# Changing a minibinder against an IrrE N-terminal-like domain

The target is an IrrE N-terminal-like domain-containing protein from Acidobacteriota.

Target sequence: MMKAFETANQVIETYGTRDCFIIAEKAGVKIVYENWHPVTIGEYDRKAKMIRVNLRALTENKYSKKAVIAHELGHFFAAEFNLSRIDEETFAVEFAKKLTNVDDGSI

Starting binder: SSEEERKRRKLAQFEKDLKKSDFSPEAKKAIRKYFDKMLNAEEREDYIKYTKELVKILQKLGLSDERIFEGAKLIFKQTLPPNSSLFGGLQ

Predicted starting complex, target first:
């Protein structure tokens, strides 16, 4: 919650941008696009240091590419906090909201 | 424990929702099996793996993509935080 907002602010300050593509590039996080059933929108693969984005979720569920990537960057930056699965998901939602400056709860 | 009581409440609500659904007995069996796996997944990697496994099972049972999404939402509703919009959200 507050930790996610603080982390997002630190990321913006460190990388000088809110642009999730630039942040991923500078952090060494690869972005790949795949095709899965739309129930899974994206994932952060910690072992591969890679964000996987589901193209079907973008087209069928109308999620923005930037919103999905910002959410998965939240998982990347959450790693140091050793959060439970549920708390990490909450962190990622709040991180992406702050990073993209969107207050509607989507992402 | 309070965690065990929380899981019991989630299971009870999940079973209520599943019983109201018009899924076949075979689909309900698969959804129930994966509810247990996903509820108890400690790692995000396992949670996602189980989600993908359920999808494959429901595809083999002949369910449409929309019906597969509806079945998964019964699980997501109880196993994700309330604000997780990336999995289709709660209604």
């Amino acid at each position: 919650m507050m930790k996610a907002f603080e982390t997002a602010n630190q990321v913006i300050e460190t990388y000088g941008t809110r642009d999730c593509f630039i942040i991923a590039e500078k952090a060494g996080v690869k972005i790949v696009y795949e095709n899965w059933h739309p129930v899974t929108i994206g994932e952060y693969d910690r072992k591969a240091k890679m964000i996987r984005v589901n193209l079907r979720a973008l087209t069928e569920n109308k999620y923005s590419k930037k919103a999905v990537i910002a959410h998965e960057l939240g998982h990347f930056f959450a790693a140091e906090f050793n959060l439970s699965r549920i708390d990490e998901e909450t962190f990622a939602v709040e991180f992406a909201k702050k990073l993209t400056n969107v207050d509607d709860g989507s992402i | 424990s309070s965690e065990e009581e929380r899981k019991r409440r989630k299971l009870a609500q999940f079973e209520k929702d599943l019983k109201k659904s018009d899924f076949s007995p075979e689909a309900k069996k698969a959804i129930r099996k994966y509810f247990d796996k996903m509820l108890n997944a400690e790692e995000r990697e396992d949670y996602i793996k189980y989600t993908k496994e359920l999808v494959k099972i429901l595809q083999k049972l002949g369910l449409s993509d929309e019906r597969i999404f509806e079945g998964a939402k019964l699980i997501f509703k109880q196993t994700l935080p309330p604000n997780s919009s990336l999995f289709g959200g709660l209604q």

All structures and binding effects here are computed, not measured.

## Ala41→Ser and Glu43→Thr

In a binder loop, Ala41 hydrogen-bonds through its backbone to target Arg85, and Glu43 grazes target Arg46 and Arg85. Would Ala41→Ser with Glu43→Thr be an upgrade for predicted binding?

Yes, an upgrade. Ser41 keeps the bond, Thr43 brushes only Arg85, and binder Leu39 adds a backbone bond to that arginine, which may explain the gain. This candidate becomes the parent, the best design so far, on which the next changes are made.

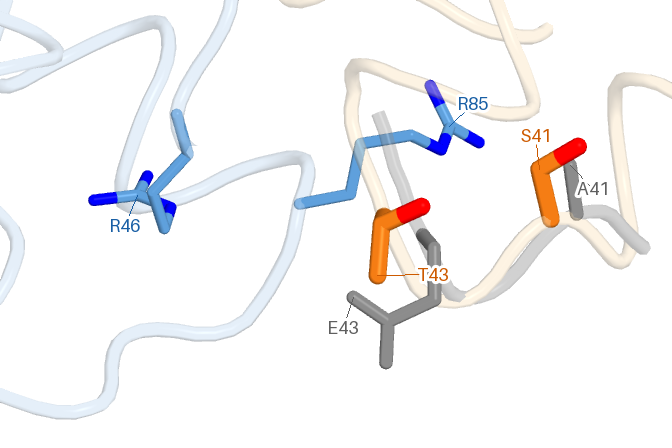
Ala41→Ser and Glu43→Thr near target Arg46 and Arg85, with old side chains gray, new ones orange and target residues blue. Each close-up shows one of several predicted models, with close polar atoms joined by dashes; the text goes by what most predictions agree on, which may be fewer bonds.

## Ile68→Gln and Asn83→Val

Ile68, in the binder's fourth helix, rests against target His37, while loop residue Asn83 skims target Val93. Do you think Ile68→Gln with Asn83→Val pushes predicted affinity up or down?

Down. Gln68 stays against His37 and hydrogen-bonds to it, and Val83 still skims Val93. Binder Asp65, however, loses its backbone bond and packing with His37, so the new bond may come at a neighbour's expense. The parent stays.

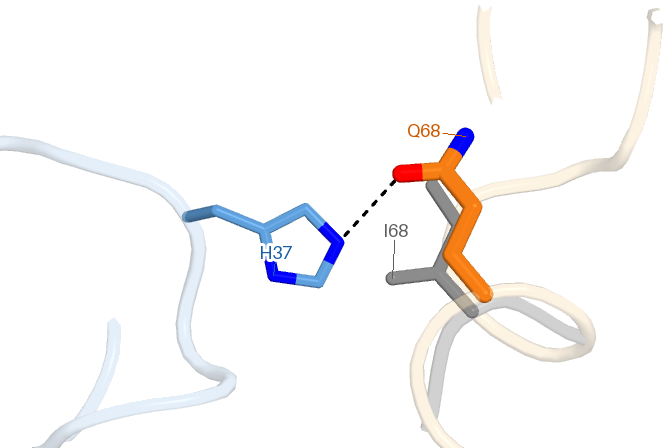
Ile68→Gln beside target His37.

## Gly89→Ala

Gly89, in the binder's tail, lightly touches target Tyr63. Does the Gly89→Ala variant gain or lose predicted affinity?

Neither; it is about the same. Ala89 finds no lasting contact, and the touch it gives up was probably worth little. The change is not kept.

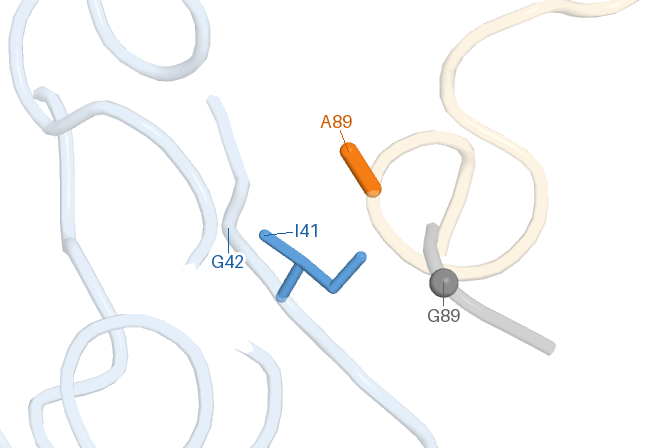
Gly89→Ala near target Ile41 and Gly42, with the old binder overlaid on the new pose.

## Ala72→Gly and Ser84→Phe

Ala72, in the binder's fourth helix, sits against target Val39. Its loop residue Ser84 touches and hydrogen-bonds to target Glu89. What happens to modelled binding with Ala72→Gly and Ser84→Phe?

It gets weaker. Phe84 lies against Glu89 and target Val93, and binder Phe87 reaches target Ile41, but the hydrogen bond and the position 72 contact vanish. Glycine also tends to loosen helices. Either change could be responsible, and both are dropped.

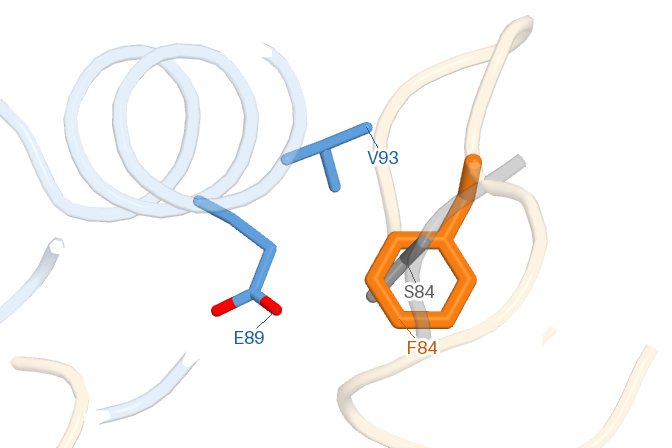
Ser84→Phe beside target Glu89 and Val93.

## Arg44→Lys and Leu86→Gln

Arg44, in the binder's third helix, forms salt bridges with target Glu72 and Glu89, hydrogen-bonds to the target's Gly42 backbone, and both bonds to and leans on target His75. Binder Leu86, in the tail, grazes target Val39, Thr40, Ile41 and Glu89. Suppose we swap in Arg44→Lys and Leu86→Gln: is that a predicted upgrade?

No, a downgrade. Lys44 keeps the salt bridges and His75 contacts but misses Gly42, while Gln86 makes only glancing contacts. Arginine's broad head can reach more partners than lysine's single amino group, which may matter here. The parent is unchanged.

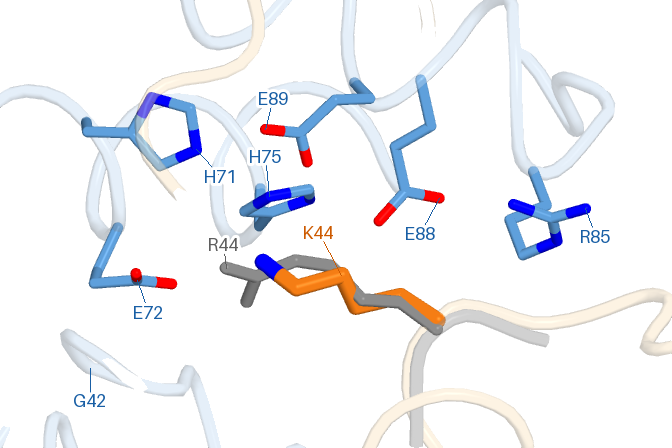
Arg44→Lys among target Gly42, Glu72, His75 and Glu89.

## Leu11→Arg

Leu11, in the binder's first helix, has no lasting contact with the target. In your opinion, does Leu11→Arg move computed affinity up or down?

Neither direction, it seems. Arg11 also stays clear of the target, so its charge presumably finds no partner there. Leu11 remains.

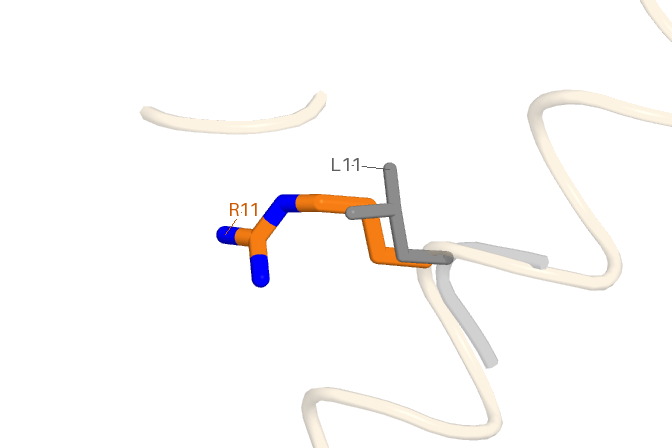
Leu11→Arg, with no target residue near enough to draw.

## Glu45→Asp and Pro81→Gly

Glu45, in the binder's third helix, forms a salt bridge with target Arg46. Its loop residue Pro81 nestles against target Ile86 and Glu89. Can you tell whether Glu45→Asp with Pro81→Gly gains or loses modelled affinity?

It loses affinity. Asp45 merely brushes target Tyr44 and Arg46, Gly81 only grazes Ile86, and binder Ser84 loses its bond to Glu89. Aspartate may be too short for the bridge, and glycine too small and flexible to hold the loop. Neither is kept.

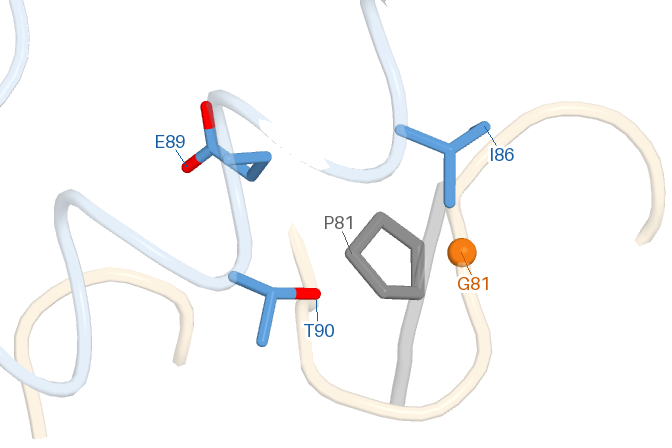
Pro81→Gly near target Ile86, Glu89 and Thr90.

## Ile68→Ala

Binder Ile68 lays its branched side chain against target His37. What happens to predicted binding if we go with Ile68→Ala?

It gets much weaker. Ala68 hardly reaches His37. Since this change comes alone, it is good evidence that position 68 needs bulk, probably to cover the histidine ring. Ile68 stays.

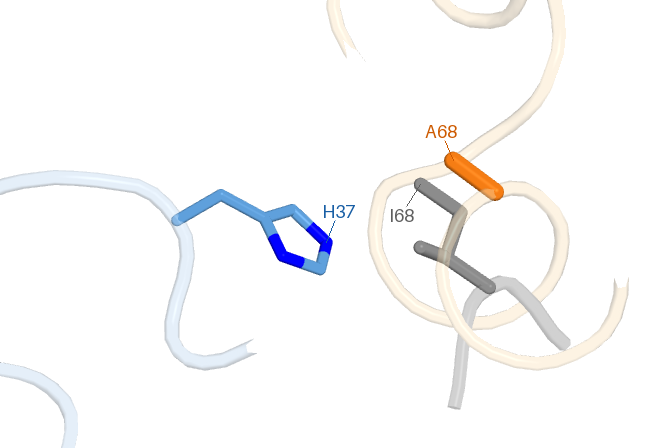
Ile68→Ala beside target His37.

## Tyr34→Phe and Pro82→Ala

Neither Tyr34, in the binder's second helix, nor its loop residue Pro82 keeps up any contact with the target. Would Tyr34→Phe with Pro82→Ala be an upgrade for computed binding?

Yes, an upgrade. The new residues also stay off the target, but binder Asn83 now settles against target Val93. Removing the neighbouring proline may let the loop adjust, though the two changes cannot be separated. This candidate is the new parent.

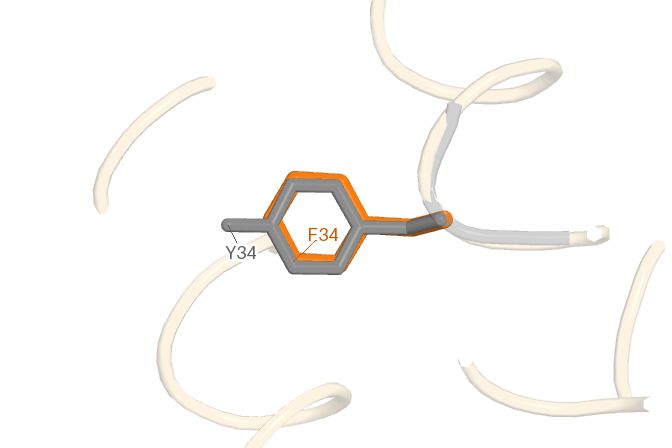
Tyr34→Phe, with no target residue near enough to draw.

## Leu39→Phe and Ile68→Thr

Leu39, in the binder's second helix, makes a backbone bond to target Arg85, and binder Ile68 lies against target His37. Would you expect Leu39→Phe with Ile68→Thr to push predicted affinity up or down?

Down, by a lot. Both contacts survive, and binder Val55 gains one with target Val39. Yet binder Met38 loses its backbone bond to Arg85, and binder Lys52 leaves target Trp36. The result fits a need for a large nonpolar residue at 68, although Phe39 may share the blame. Both are discarded.

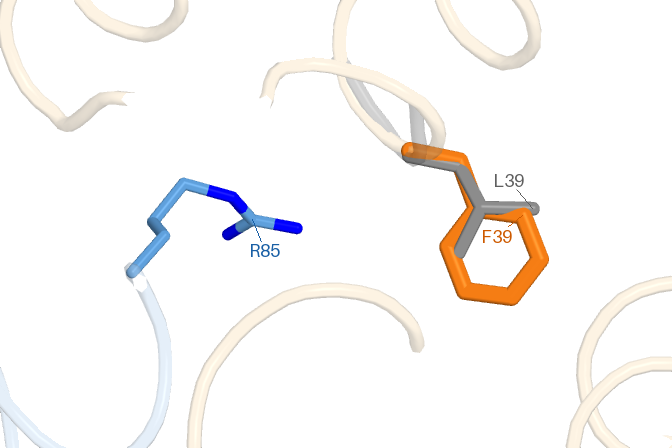
Leu39→Phe beside target Arg85.

## Tyr47→Glu and Leu86→Glu

Tyr47, in the binder's third helix, leans on target Arg85, while binder Leu86 skims target Ile41 and Tyr63. With Tyr47→Glu and Leu86→Glu, does the binder gain or lose predicted affinity?

It loses affinity. Glu47 stays against Arg85 and adds a salt bridge, but Glu86 lands near target Glu89, where like charges probably repel. Binder Leu39 also loses its bond to Arg85, and binder Asn83 leaves target Val93. The parent stands.

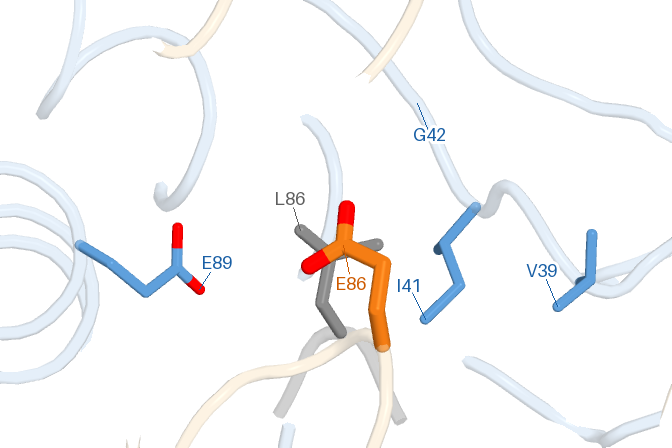
Leu86→Glu near target Val39, Ile41, Gly42 and Glu89.

## Arg44→Phe and Thr51→Asn

Binder Arg44 links target Gly42, Glu72, His75 and Glu89. Further along the same helix, Thr51 brushes target Val39 and Thr40. What becomes of modelled binding with Arg44→Phe and Thr51→Asn?

It weakens. Phe44 rests against target His75, Arg85 and Glu89, and Asn51 hydrogen-bonds to Thr40, but the arginine's salt bridges and hydrogen bonds are gone. An uncharged ring seems a poor match for this acidic site. Neither change is carried forward.

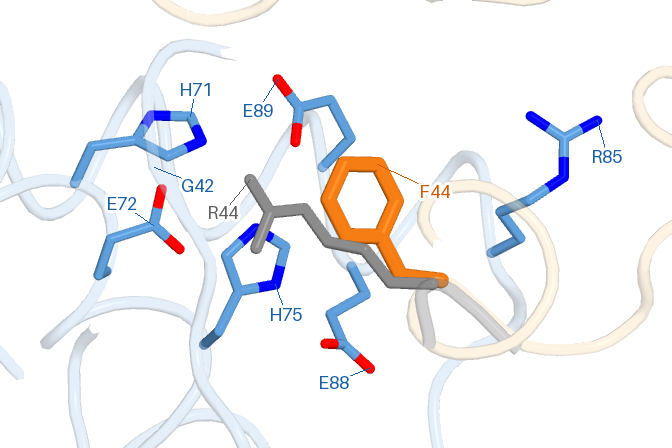
Arg44→Phe among target Glu72, His75, Arg85 and Glu89.

## Ser84→Thr and Leu86→Lys

Binder Ser84 touches and hydrogen-bonds to target Glu89, and binder Leu86 grazes target Ile41 and Tyr63. Suppose someone swaps in Ser84→Thr and Leu86→Lys: is that a predicted upgrade?

No, a downgrade. Thr84 touches Glu89 without bonding, Lys86 holds no contact, and binder Ser85 loses its backbone bond to Tyr63. Binder Asn83 reaches target Thr90, and binder Gln91 reaches target Ile41 and His71, but this apparent rearrangement of the tail does not compensate. The parent is retained.

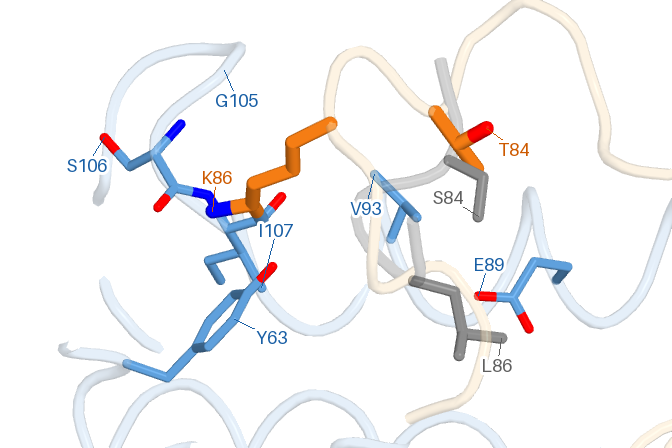
Leu86→Lys and Ser84→Thr near target Tyr63, Glu89 and Val93, with the old binder overlaid on the new pose.

## Phe76→Gln

Phe76, in the binder's fourth helix, presses against target Val39. Which way do you think Phe76→Gln pushes computed affinity, up or down?

Up. Gln76 only grazes Val39, and binder Ser85 loses its backbone bond to target Tyr63, so the contacts do not explain the gain. This candidate becomes the parent.

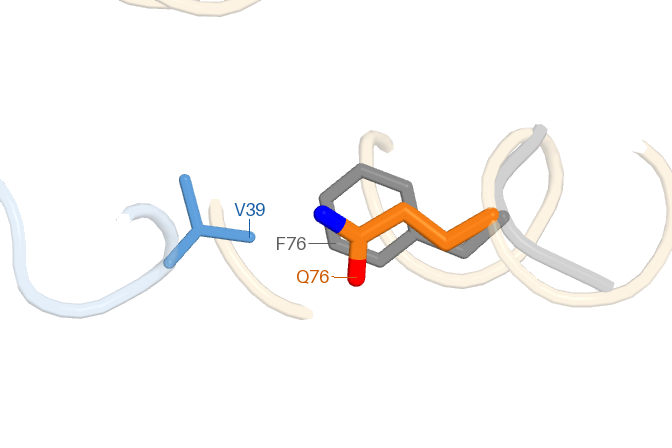
Phe76→Gln beside target Val39.

## Asp36→Glu and Phe87→Asn

Asp36, in the binder's second helix, stays off the target, while its tail residue Phe87 skims target Tyr63 and Val93. Does Asp36→Glu with Phe87→Asn gain or lose predicted affinity?

Neither; it hardly moves. Glu36 stays off the target too, and Asn87 brushes only Tyr63. Both positions seem peripheral, and the changes are not kept.

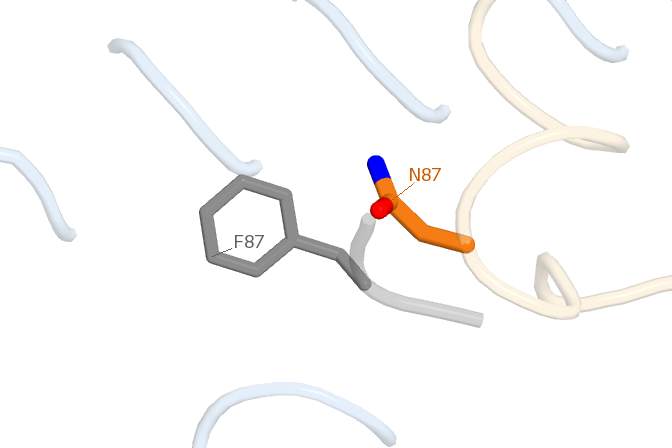
Phe87→Asn, with the old binder overlaid on the new pose and no target residue near enough to draw.

## Ser41→Ala

Binder Ser41 hydrogen-bonds through its backbone to target Arg85. What happens to modelled binding if Ser41→Ala restores the starting residue?

Very little. Ala41 makes the same bond, which needs no hydroxyl. This hints that Glu43→Thr mattered more in the first candidate, although the parent has changed since then. Ser41 stays.

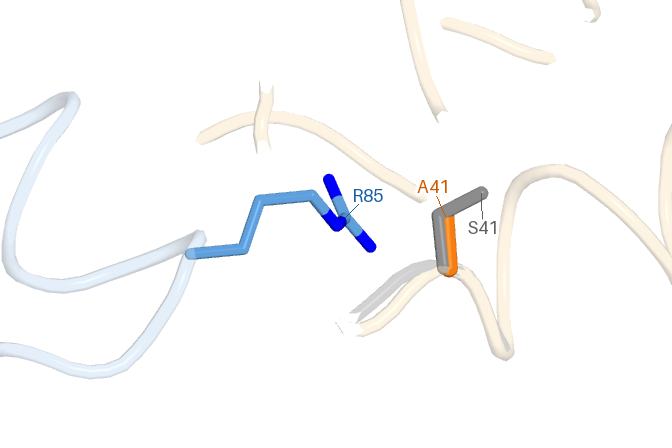
Ser41→Ala beside target Arg85.

## Arg6→Glu and Phe69→Ala

Arg6, in the binder's first helix, has no regular partner on the target. Phe69, in its fourth helix, covers target His37, Pro38 and Val39. Would Arg6→Glu with Phe69→Ala be an upgrade for predicted binding?

No, more of a wash. Glu6 remains out of contact, and Ala69 only brushes His37. The ring appears dispensable despite its contacts, unless the charge reversal offsets its loss. The parent stays.

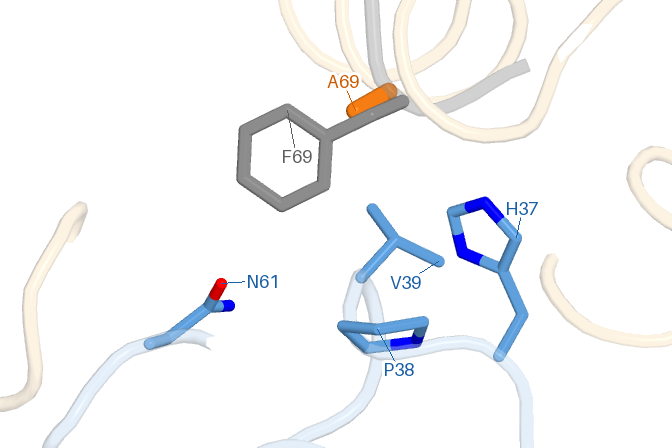
Phe69→Ala near target His37, Pro38 and Val39.

## The final design

The best design is the Phe76→Gln candidate, which also carries Tyr34→Phe, Ala41→Ser, Glu43→Thr and Pro82→Ala. It is predicted to bind far better than the starting binder, and its interface is modelled with confidence.

Final binder: SSEEERKRRKLAQFEKDLKKSDFSPEAKKAIRKFFDKMLNSETREDYIKYTKELVKILQKLGLSDERIFEGAKLIQKQTLPANSSLFGGLQ

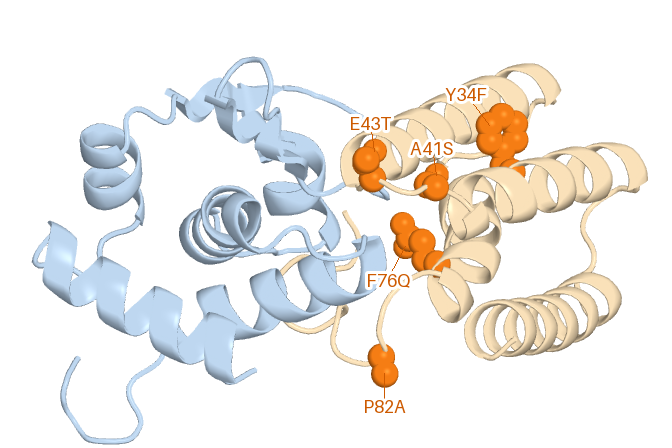
The final complex, with the target pale blue, the binder pale orange and side chains that differ from the start as orange spheres.

## What this target wants from a binder

The predictions favor a bulky nonpolar side chain at binder position 68, against target His37. Isoleucine does best among those tried, and alanine alone causes a large predicted loss. Binder Val55 and Asp65 meet the same histidine, while the binder's Lys52 holds target Trp36 and Glu43.

They also favor arginine at binder position 44, joining target Glu72, Glu89, His75 and Gly42, though its replacements were only tested alongside other changes. Target Arg85 takes backbone bonds from binder positions 38, 39, 41 and 79, so backbone placement probably counts most there. On similarly paired evidence, the predictions support keeping binder Glu45 for target Arg46, Pro81 against target Ile86, Ser84 and a nonpolar residue at 86.

They argue against shrinking position 68, putting glycine at 72 or 81, and placing a negative charge near target Glu89. More contact is not always favored: binder position 76 does better with glutamine than phenylalanine, and several candidates gain a hydrogen bond or salt bridge yet lose predicted affinity.